Biochemist: The target is an HMA domain-containing protein from Bacteroidota: MNTLKFKSNINCTGCLSKVTPVMNDEKAIQQWDVNLEHDDRTLTVETNDLSAEEVQKIVGKVGFKAQLIED

The starting antibody Fv, numbered sequentially along its heavy (H:) and light (L:) chains, is: VH: EVQLVESGAEVVKPGASVKMSCKASGYTFVKSSSHWIKQTPGQGLEWIGAIDFNNGKTSYTQKFKVKATLTSDKSSSTAYMQLSSLTSEDSAVYFCARLVFYNQTIKLYWGQGTSVTVSS VL: DIVMTQSPASLTVSLGQRATISCRASKSLTEYLVNLLHWYQQRPGQPPKLLIYLGSYLQSGVPARFNGSGSGTDFTLNIHPVEEEDAATYYCQHFSDDPQTFGSGTKLEIK

Structural biologist: All structures and binding effects here are computed, and only experiments could confirm them.

Biochemist: The first step puts methionine in place of H:Phe101 and tyrosine in place of L:Phe95. What happens?

Structural biologist: The pair comes out far behind in the prediction. In CDR-H3, methionine rests against the target's Leu16 and Trp32, as phenylalanine does, while L:95 in CDR-L3 still only grazes Ser17 and Lys18. A flat ring may suit that hydrophobic patch better, but either swap could be responsible.

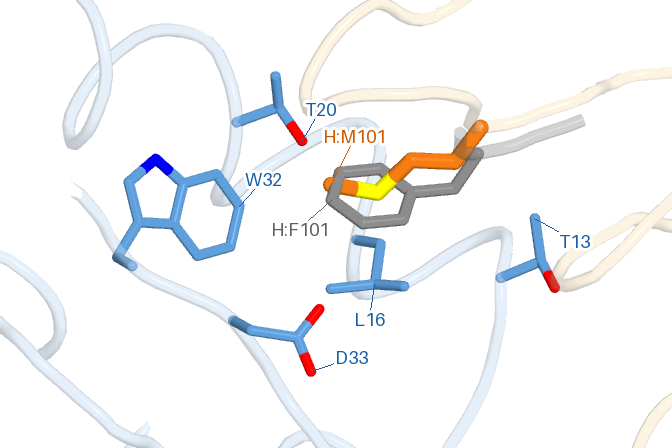
Methionine (orange) in place of H:Phe101 (gray), with target residues including Leu16 and Trp32 in blue. Here and below, any dashes link polar atoms that lie close in one sampled model; the description keeps to bonds found in a majority of the models.

Biochemist: What about histidine in place of H:Phe101, with phenylalanine in place of L:Tyr32?

Structural biologist: That is predicted to be damaging. Histidine hydrogen-bonds to Ser17 and the Thr13 backbone but leaves Trp32, and H:Ser32 and H:Leu99 lose Thr13. L:32 stays against Lys61. The new polar bonds may not repay the lost packing.

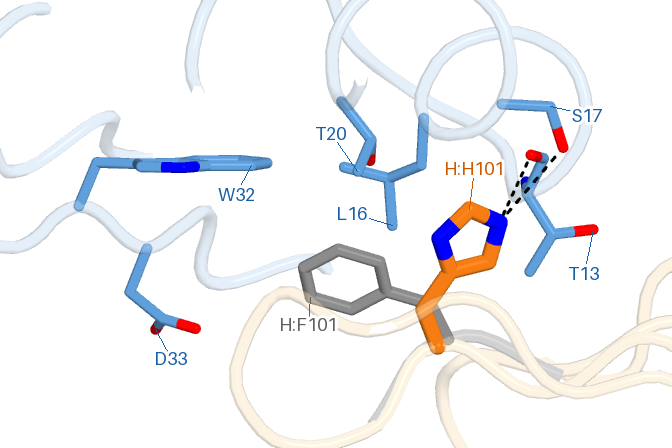
Histidine in place of H:Phe101, near target Thr13, Leu16, Ser17 and Trp32.

Biochemist: And phenylalanine in place of H:Asn54, with isoleucine in place of L:Leu54?

Structural biologist: This design falls behind in the prediction. Contacts with Leu36 and Pro21, respectively, survive. But phenylalanine cannot make asparagine's hydrogen bond to Thr13, and its CDR-H2 neighbors let go of Asn11 and Cys12, so the ring may crowd that loop.

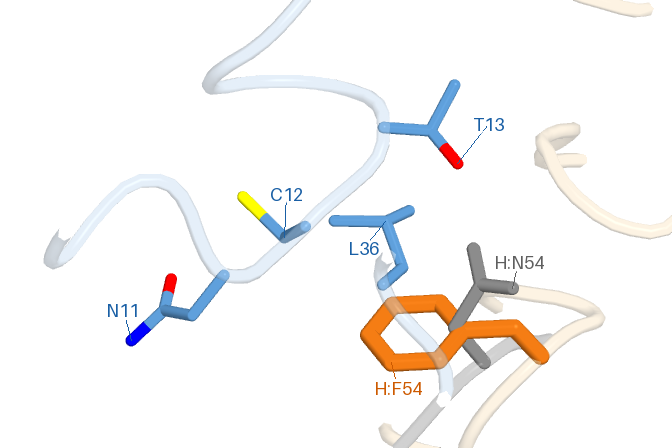
Phenylalanine in place of H:Asn54, near target Asn11, Cys12, Thr13 and Leu36.

Biochemist: How about glycine in place of H:Ser33 and leucine in place of L:Glu31?

Structural biologist: They come out ahead in the prediction, and both carry forward. Leucine in CDR-L1 settles against Val62, which glutamate only brushes, while H:33 in CDR-H1 still hardly reaches Thr13. Pairing hydrophobic side chains is a plausible benefit, though the swaps share the credit.

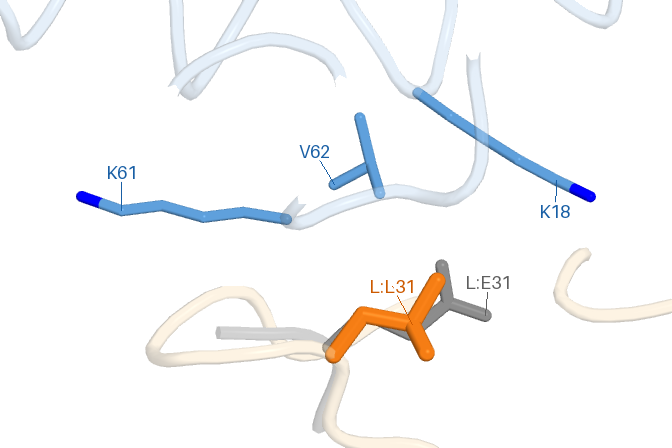
Leucine in place of L:Glu31, near target Lys18, Lys61 and Val62.

Biochemist: What does phenylalanine in place of L:Tyr32 do alongside isoleucine in place of L:Phe95?

Structural biologist: It is predicted to be damaging. Phenylalanine lies against Gly60 and Lys61 but lacks the hydrogen bond tyrosine makes to Lys61 in the best design so far. L:95 remains peripheral, and L:Val34 shifts from Pro21 to Val62. The missing hydroxyl may contribute.

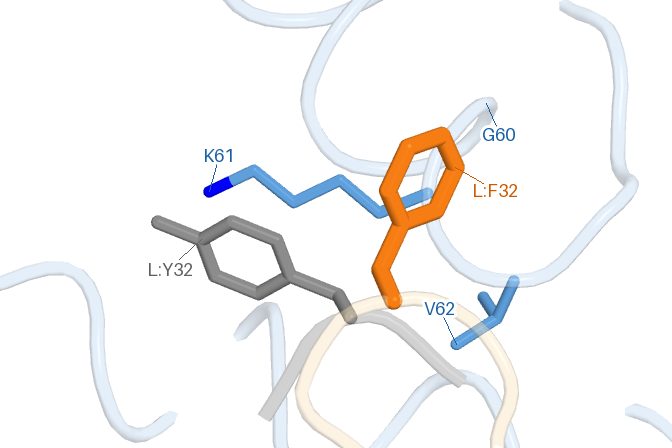
Phenylalanine in place of L:Tyr32, near target Gly60, Lys61 and Val62.

Biochemist: Next is methionine in place of H:Leu99, with asparagine in place of L:Leu36.

Structural biologist: The prediction puts that behind. Methionine keeps Thr13 and also reaches Ser17, but asparagine gives up leucine's contact with Lys18. Lysine's long hydrocarbon stem may prefer a nonpolar neighbor.

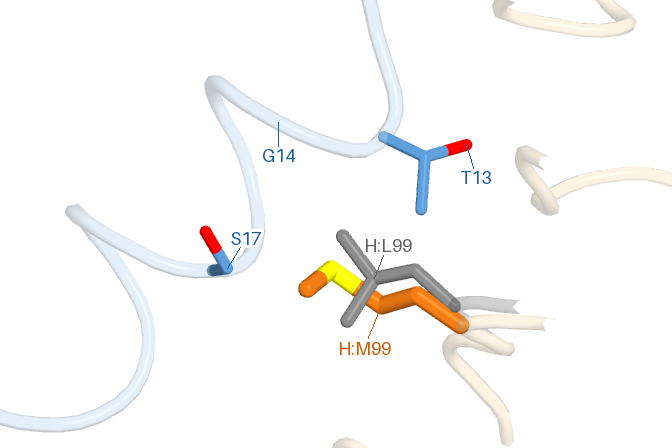
Methionine in place of H:Leu99, near target Thr13, Gly14 and Ser17.

Biochemist: What about methionine in place of H:Gln104, alone?

Structural biologist: That swap is predicted to be advantageous and joins the best design so far. This CDR-H3 position keeps its backbone hydrogen bond to Asn24 and its packing against Gln31 and Trp32, losing only the bond to Trp32's backbone. I infer that a flexible, nonpolar side chain suits this surface better than an amide, which is costly to strip of water.

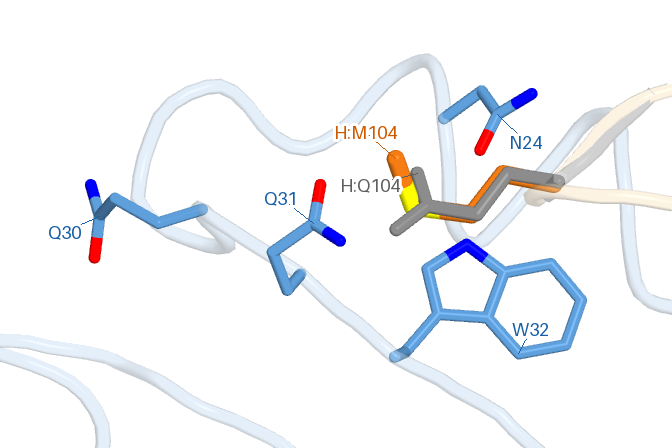
Methionine in place of H:Gln104, near target Asn24, Gln31 and Trp32.

Biochemist: And threonine in place of H:Leu99, with proline in place of L:Leu36?

Structural biologist: Those land far behind in the prediction. Threonine still meets Thr13, but proline has no lasting target contact, so the packing on Lys18 goes, and L:Leu31 loses Val62. Proline's constrained backbone may distort CDR-L1.

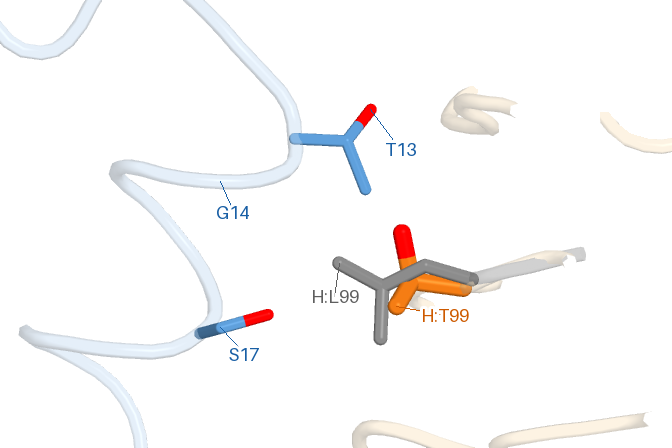
Threonine in place of H:Leu99, near target Thr13, Gly14 and Ser17.

Biochemist: Suppose alanine goes in place of H:Gly33, and glutamate returns in place of L:Leu31?

Structural biologist: The pair is predicted to be tolerated, about level, and is not kept. Alanine hardly reaches Thr13, glutamate gives up the snug contact with Val62, and H:Asn54 regains its Thr13 hydrogen bond. Either the effects offset each other, or the leucine matters less than its packing suggests.

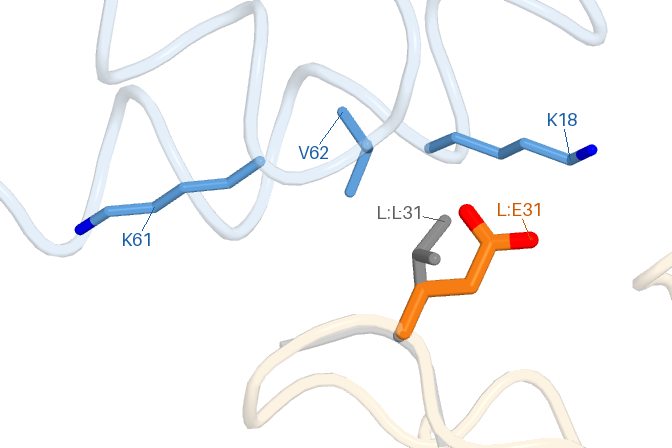
Glutamate in place of L:Leu31, near target Lys18, Lys61 and Val62.

Biochemist: What of tyrosine in place of H:Gly33 and asparagine in place of H:Asp52?

Structural biologist: They are predicted to be severely damaging. Tyrosine covers Cys12, Thr13 and Gly14 and bonds to the Cys12 backbone. But asparagine loses aspartate's hydrogen bonds to Thr13's side chain and backbone, while H:Ser32 and H:Leu99 also release Thr13. Added bulk, lost charge or both may disrupt this network.

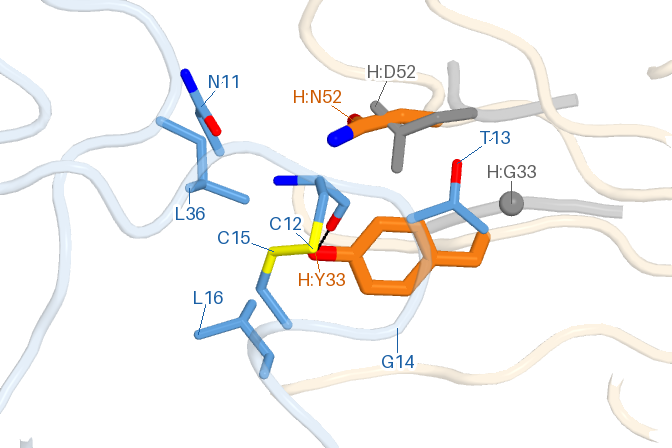
Tyrosine in place of H:Gly33 and asparagine in place of H:Asp52, near target Cys12, Thr13 and Gly14.

Biochemist: Then tyrosine in place of H:Ser32, with glutamine in place of L:Leu36?

Structural biologist: This comes out far behind in the prediction. The original residues engage Thr13 and Lys18, respectively, but the variant has no reliably modelled arrangement on the target, so contacts cannot explain the result.

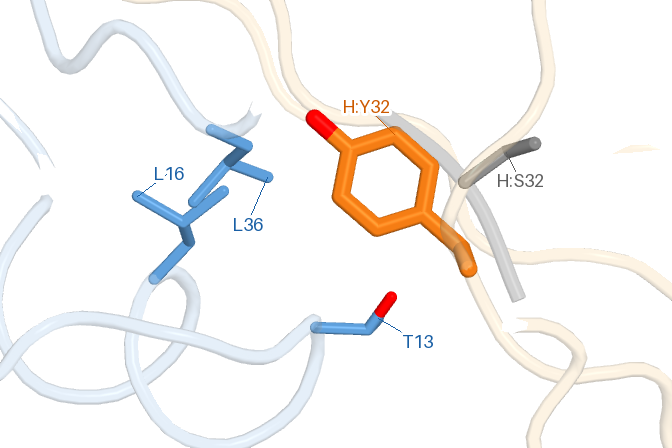
Tyrosine in place of H:Ser32, with target Thr13, Leu16 and Leu36.

Biochemist: How do aspartate in place of H:Gly33 and serine in place of H:Asn54 fare?

Structural biologist: They come out ahead in the prediction, and both stay. Aspartate sits against Thr13, which glycine scarcely reaches, and serine keeps asparagine's contact with Leu36. A modest side chain may fill the space by Thr13 without crowding it, though neither swap is isolated.

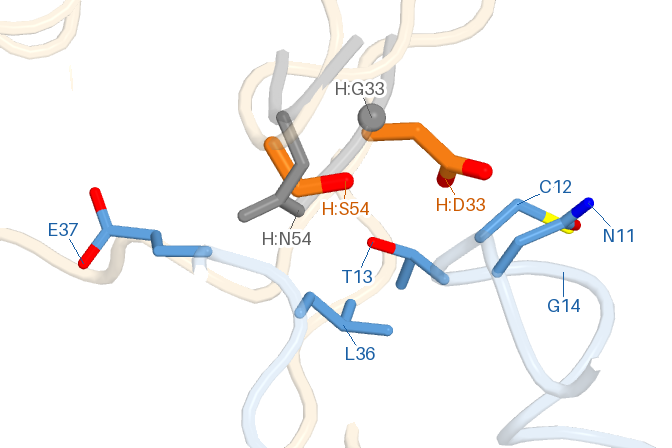
Aspartate in place of H:Gly33 and serine in place of H:Asn54, near target Thr13 and Leu36.

Biochemist: What about histidine in place of H:Lys31?

Structural biologist: On its own, it is predicted to be damaging. Histidine retains the packing on Leu16 and Leu36 and the bond to Val34's backbone, but the salt bridge to the target's Asp33 disappears, and H:Val30 leaves Glu37. Shorter and mostly neutral, histidine is probably a poor partner for that aspartate.

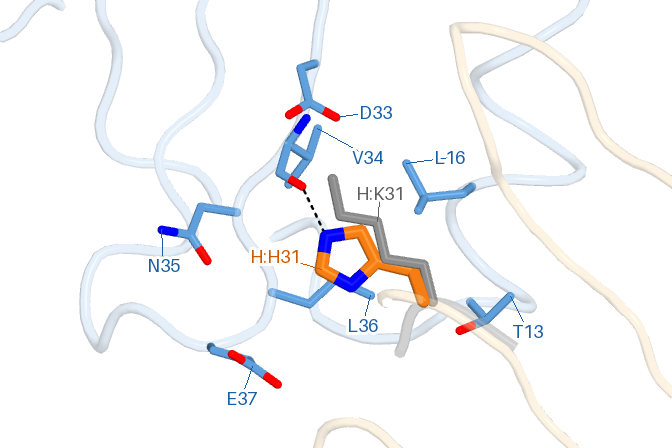
Histidine in place of H:Lys31, near target Leu16, Asp33, Val34 and Leu36.

Biochemist: And glutamine in place of H:Ser32?

Structural biologist: That is predicted to be tolerated, with no clear gain, so serine stays. The hydrogen bond to Thr13 persists, presumably because it comes from the binder's backbone, although H:Asp52 loses its bond to Thr13's side chain.

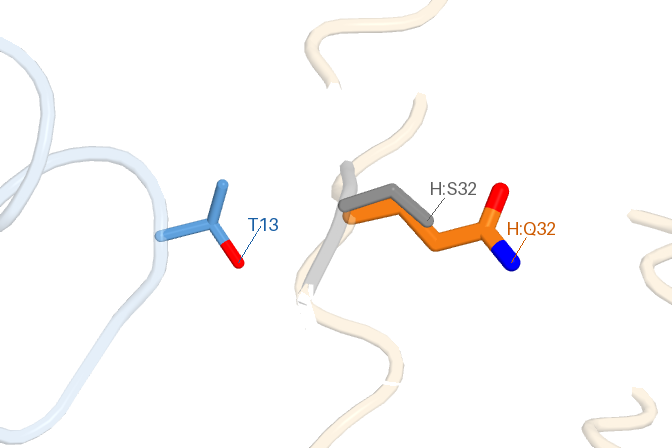
Glutamine in place of H:Ser32, beside target Thr13.

Biochemist: What follows from tyrosine in place of H:Ile106 and threonine in place of L:Phe95?

Structural biologist: The design drops far behind in the prediction. Tyrosine keeps isoleucine's packing on Ser17 and Thr20 and adds hydrogen bonds to the backbone of Thr13, Leu16 and Ser17. Yet H:Leu99 loses Thr13, the framework's H:Lys74 loses its salt bridge to Glu37, and L:95 withdraws from Ser17. Extra bonds need not mean a better fit, and L:Phe95 may support the surrounding loops.

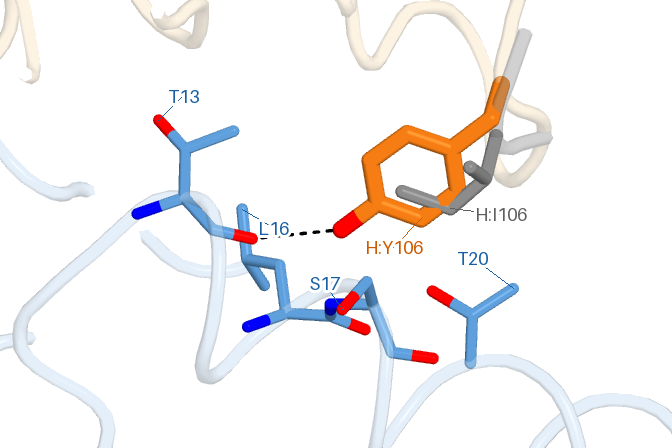
Tyrosine in place of H:Ile106, near target Thr13, Leu16, Ser17 and Thr20.

Biochemist: What about arginine in place of H:Lys31, with proline in place of H:Leu99?

Structural biologist: The predicted damage is large, and the antibody shifts on the target. Arginine abandons lysine's partners for Glu37, Arg41 and a salt bridge with Asp39. Proline still touches Thr13, but H:Ser32 and H:Asp52 lose hydrogen bonds there. Proline could be reshaping CDR-H3, so arginine cannot take all the blame.

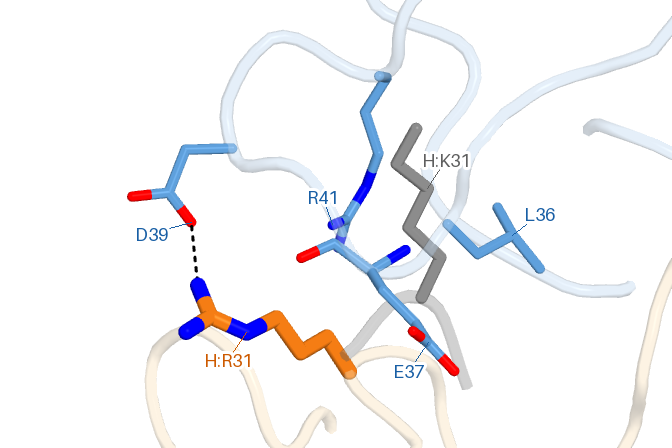
Arginine in place of H:Lys31, with the old binder overlaid on the new pose, near target Glu37, Asp39 and Arg41.

Biochemist: And tyrosine in place of H:Ser32, by itself?

Structural biologist: It comes out behind in the prediction. Its backbone still bonds to Thr13, but H:Val30 loses Glu37 and H:Lys31 loses Leu16. Since glutamine is tolerated here, the rigid, bulky ring may be displacing its neighbors.

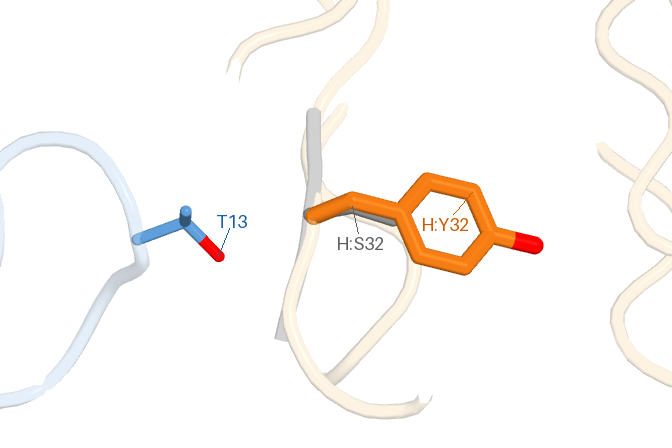
Tyrosine in place of H:Ser32, beside target Thr13.

Biochemist: How about tyrosine in place of H:Asp52 and threonine in place of L:Val34?

Structural biologist: That pair is predicted to be damaging. Tyrosine leans on Cys12 but forfeits aspartate's hydrogen bonds to Thr13, even as H:Asp33 picks up bonds to Thr13 and Gly14. The more polar threonine keeps Pro21 but loses Val62. Either loss could matter.

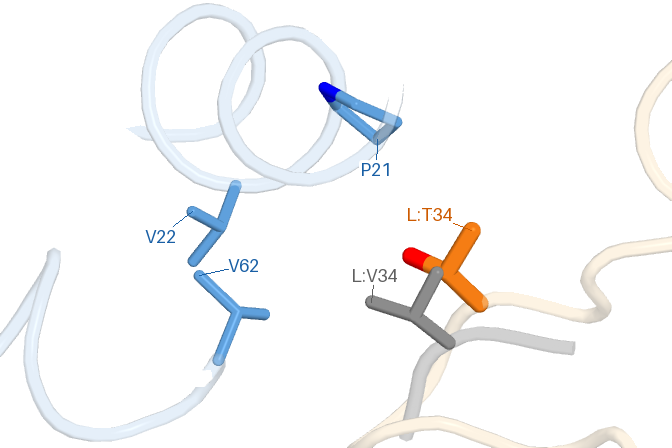
Threonine in place of L:Val34, near target Pro21, Val22 and Val62.

Biochemist: Which design is best overall?

Structural biologist: The one with H:Asp33, H:Ser54, H:Met104 and L:Leu31, which comes out far ahead of the start in the prediction, with a confidently modelled interface: VH: EVQLVESGAEVVKPGASVKMSCKASGYTFVKSDSHWIKQTPGQGLEWIGAIDFSNGKTSYTQKFKVKATLTSDKSSSTAYMQLSSLTSEDSAVYFCARLVFYNMTIKLYWGQGTSVTVSS VL: DIVMTQSPASLTVSLGQRATISCRASKSLTLYLVNLLHWYQQRPGQPPKLLIYLGSYLQSGVPARFNGSGSGTDFTLNIHPVEEEDAATYYCQHFSDDPQTFGSGTKLEIK

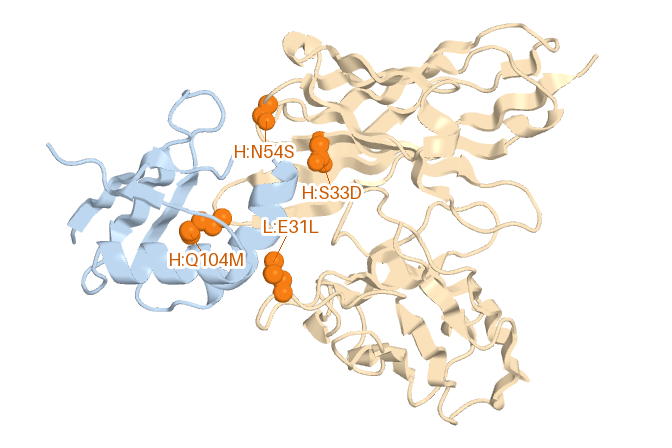
The final complex, with the target pale blue, the binder pale orange and side chains that differ from the start as orange spheres.

Biochemist: So what does this target want from a binder?

Structural biologist: The predictions favor a close-fitting, largely polar surround for Thr13: aspartate at H:52, the backbone of H:32, and compact side chains at H:33 and H:54, with H:Leu99 alongside. They favor lysine at H:31, pairing with the target's Asp33, and hydrophobic cover for Leu16 and Trp32 from H:Phe101 and H:Met104. That methionine is the only gain traced to a single swap.

Along the target's helices, the favored design sets H:Ile106 against Ser17 and Thr20, L:Leu36 against Lys18, L:Val34 against Pro21 and Val62, and L:Tyr32 against Lys61. It also retains L:Phe95 despite its slight contact.

The predictions argue against bulky rings at H:32, H:33, H:52 and H:54, proline at H:99 or L:36, and trading hydrophobic packing for extra hydrogen bonds. Most of those warnings rest on paired swaps, so they apply more firmly to the combinations than to any one residue.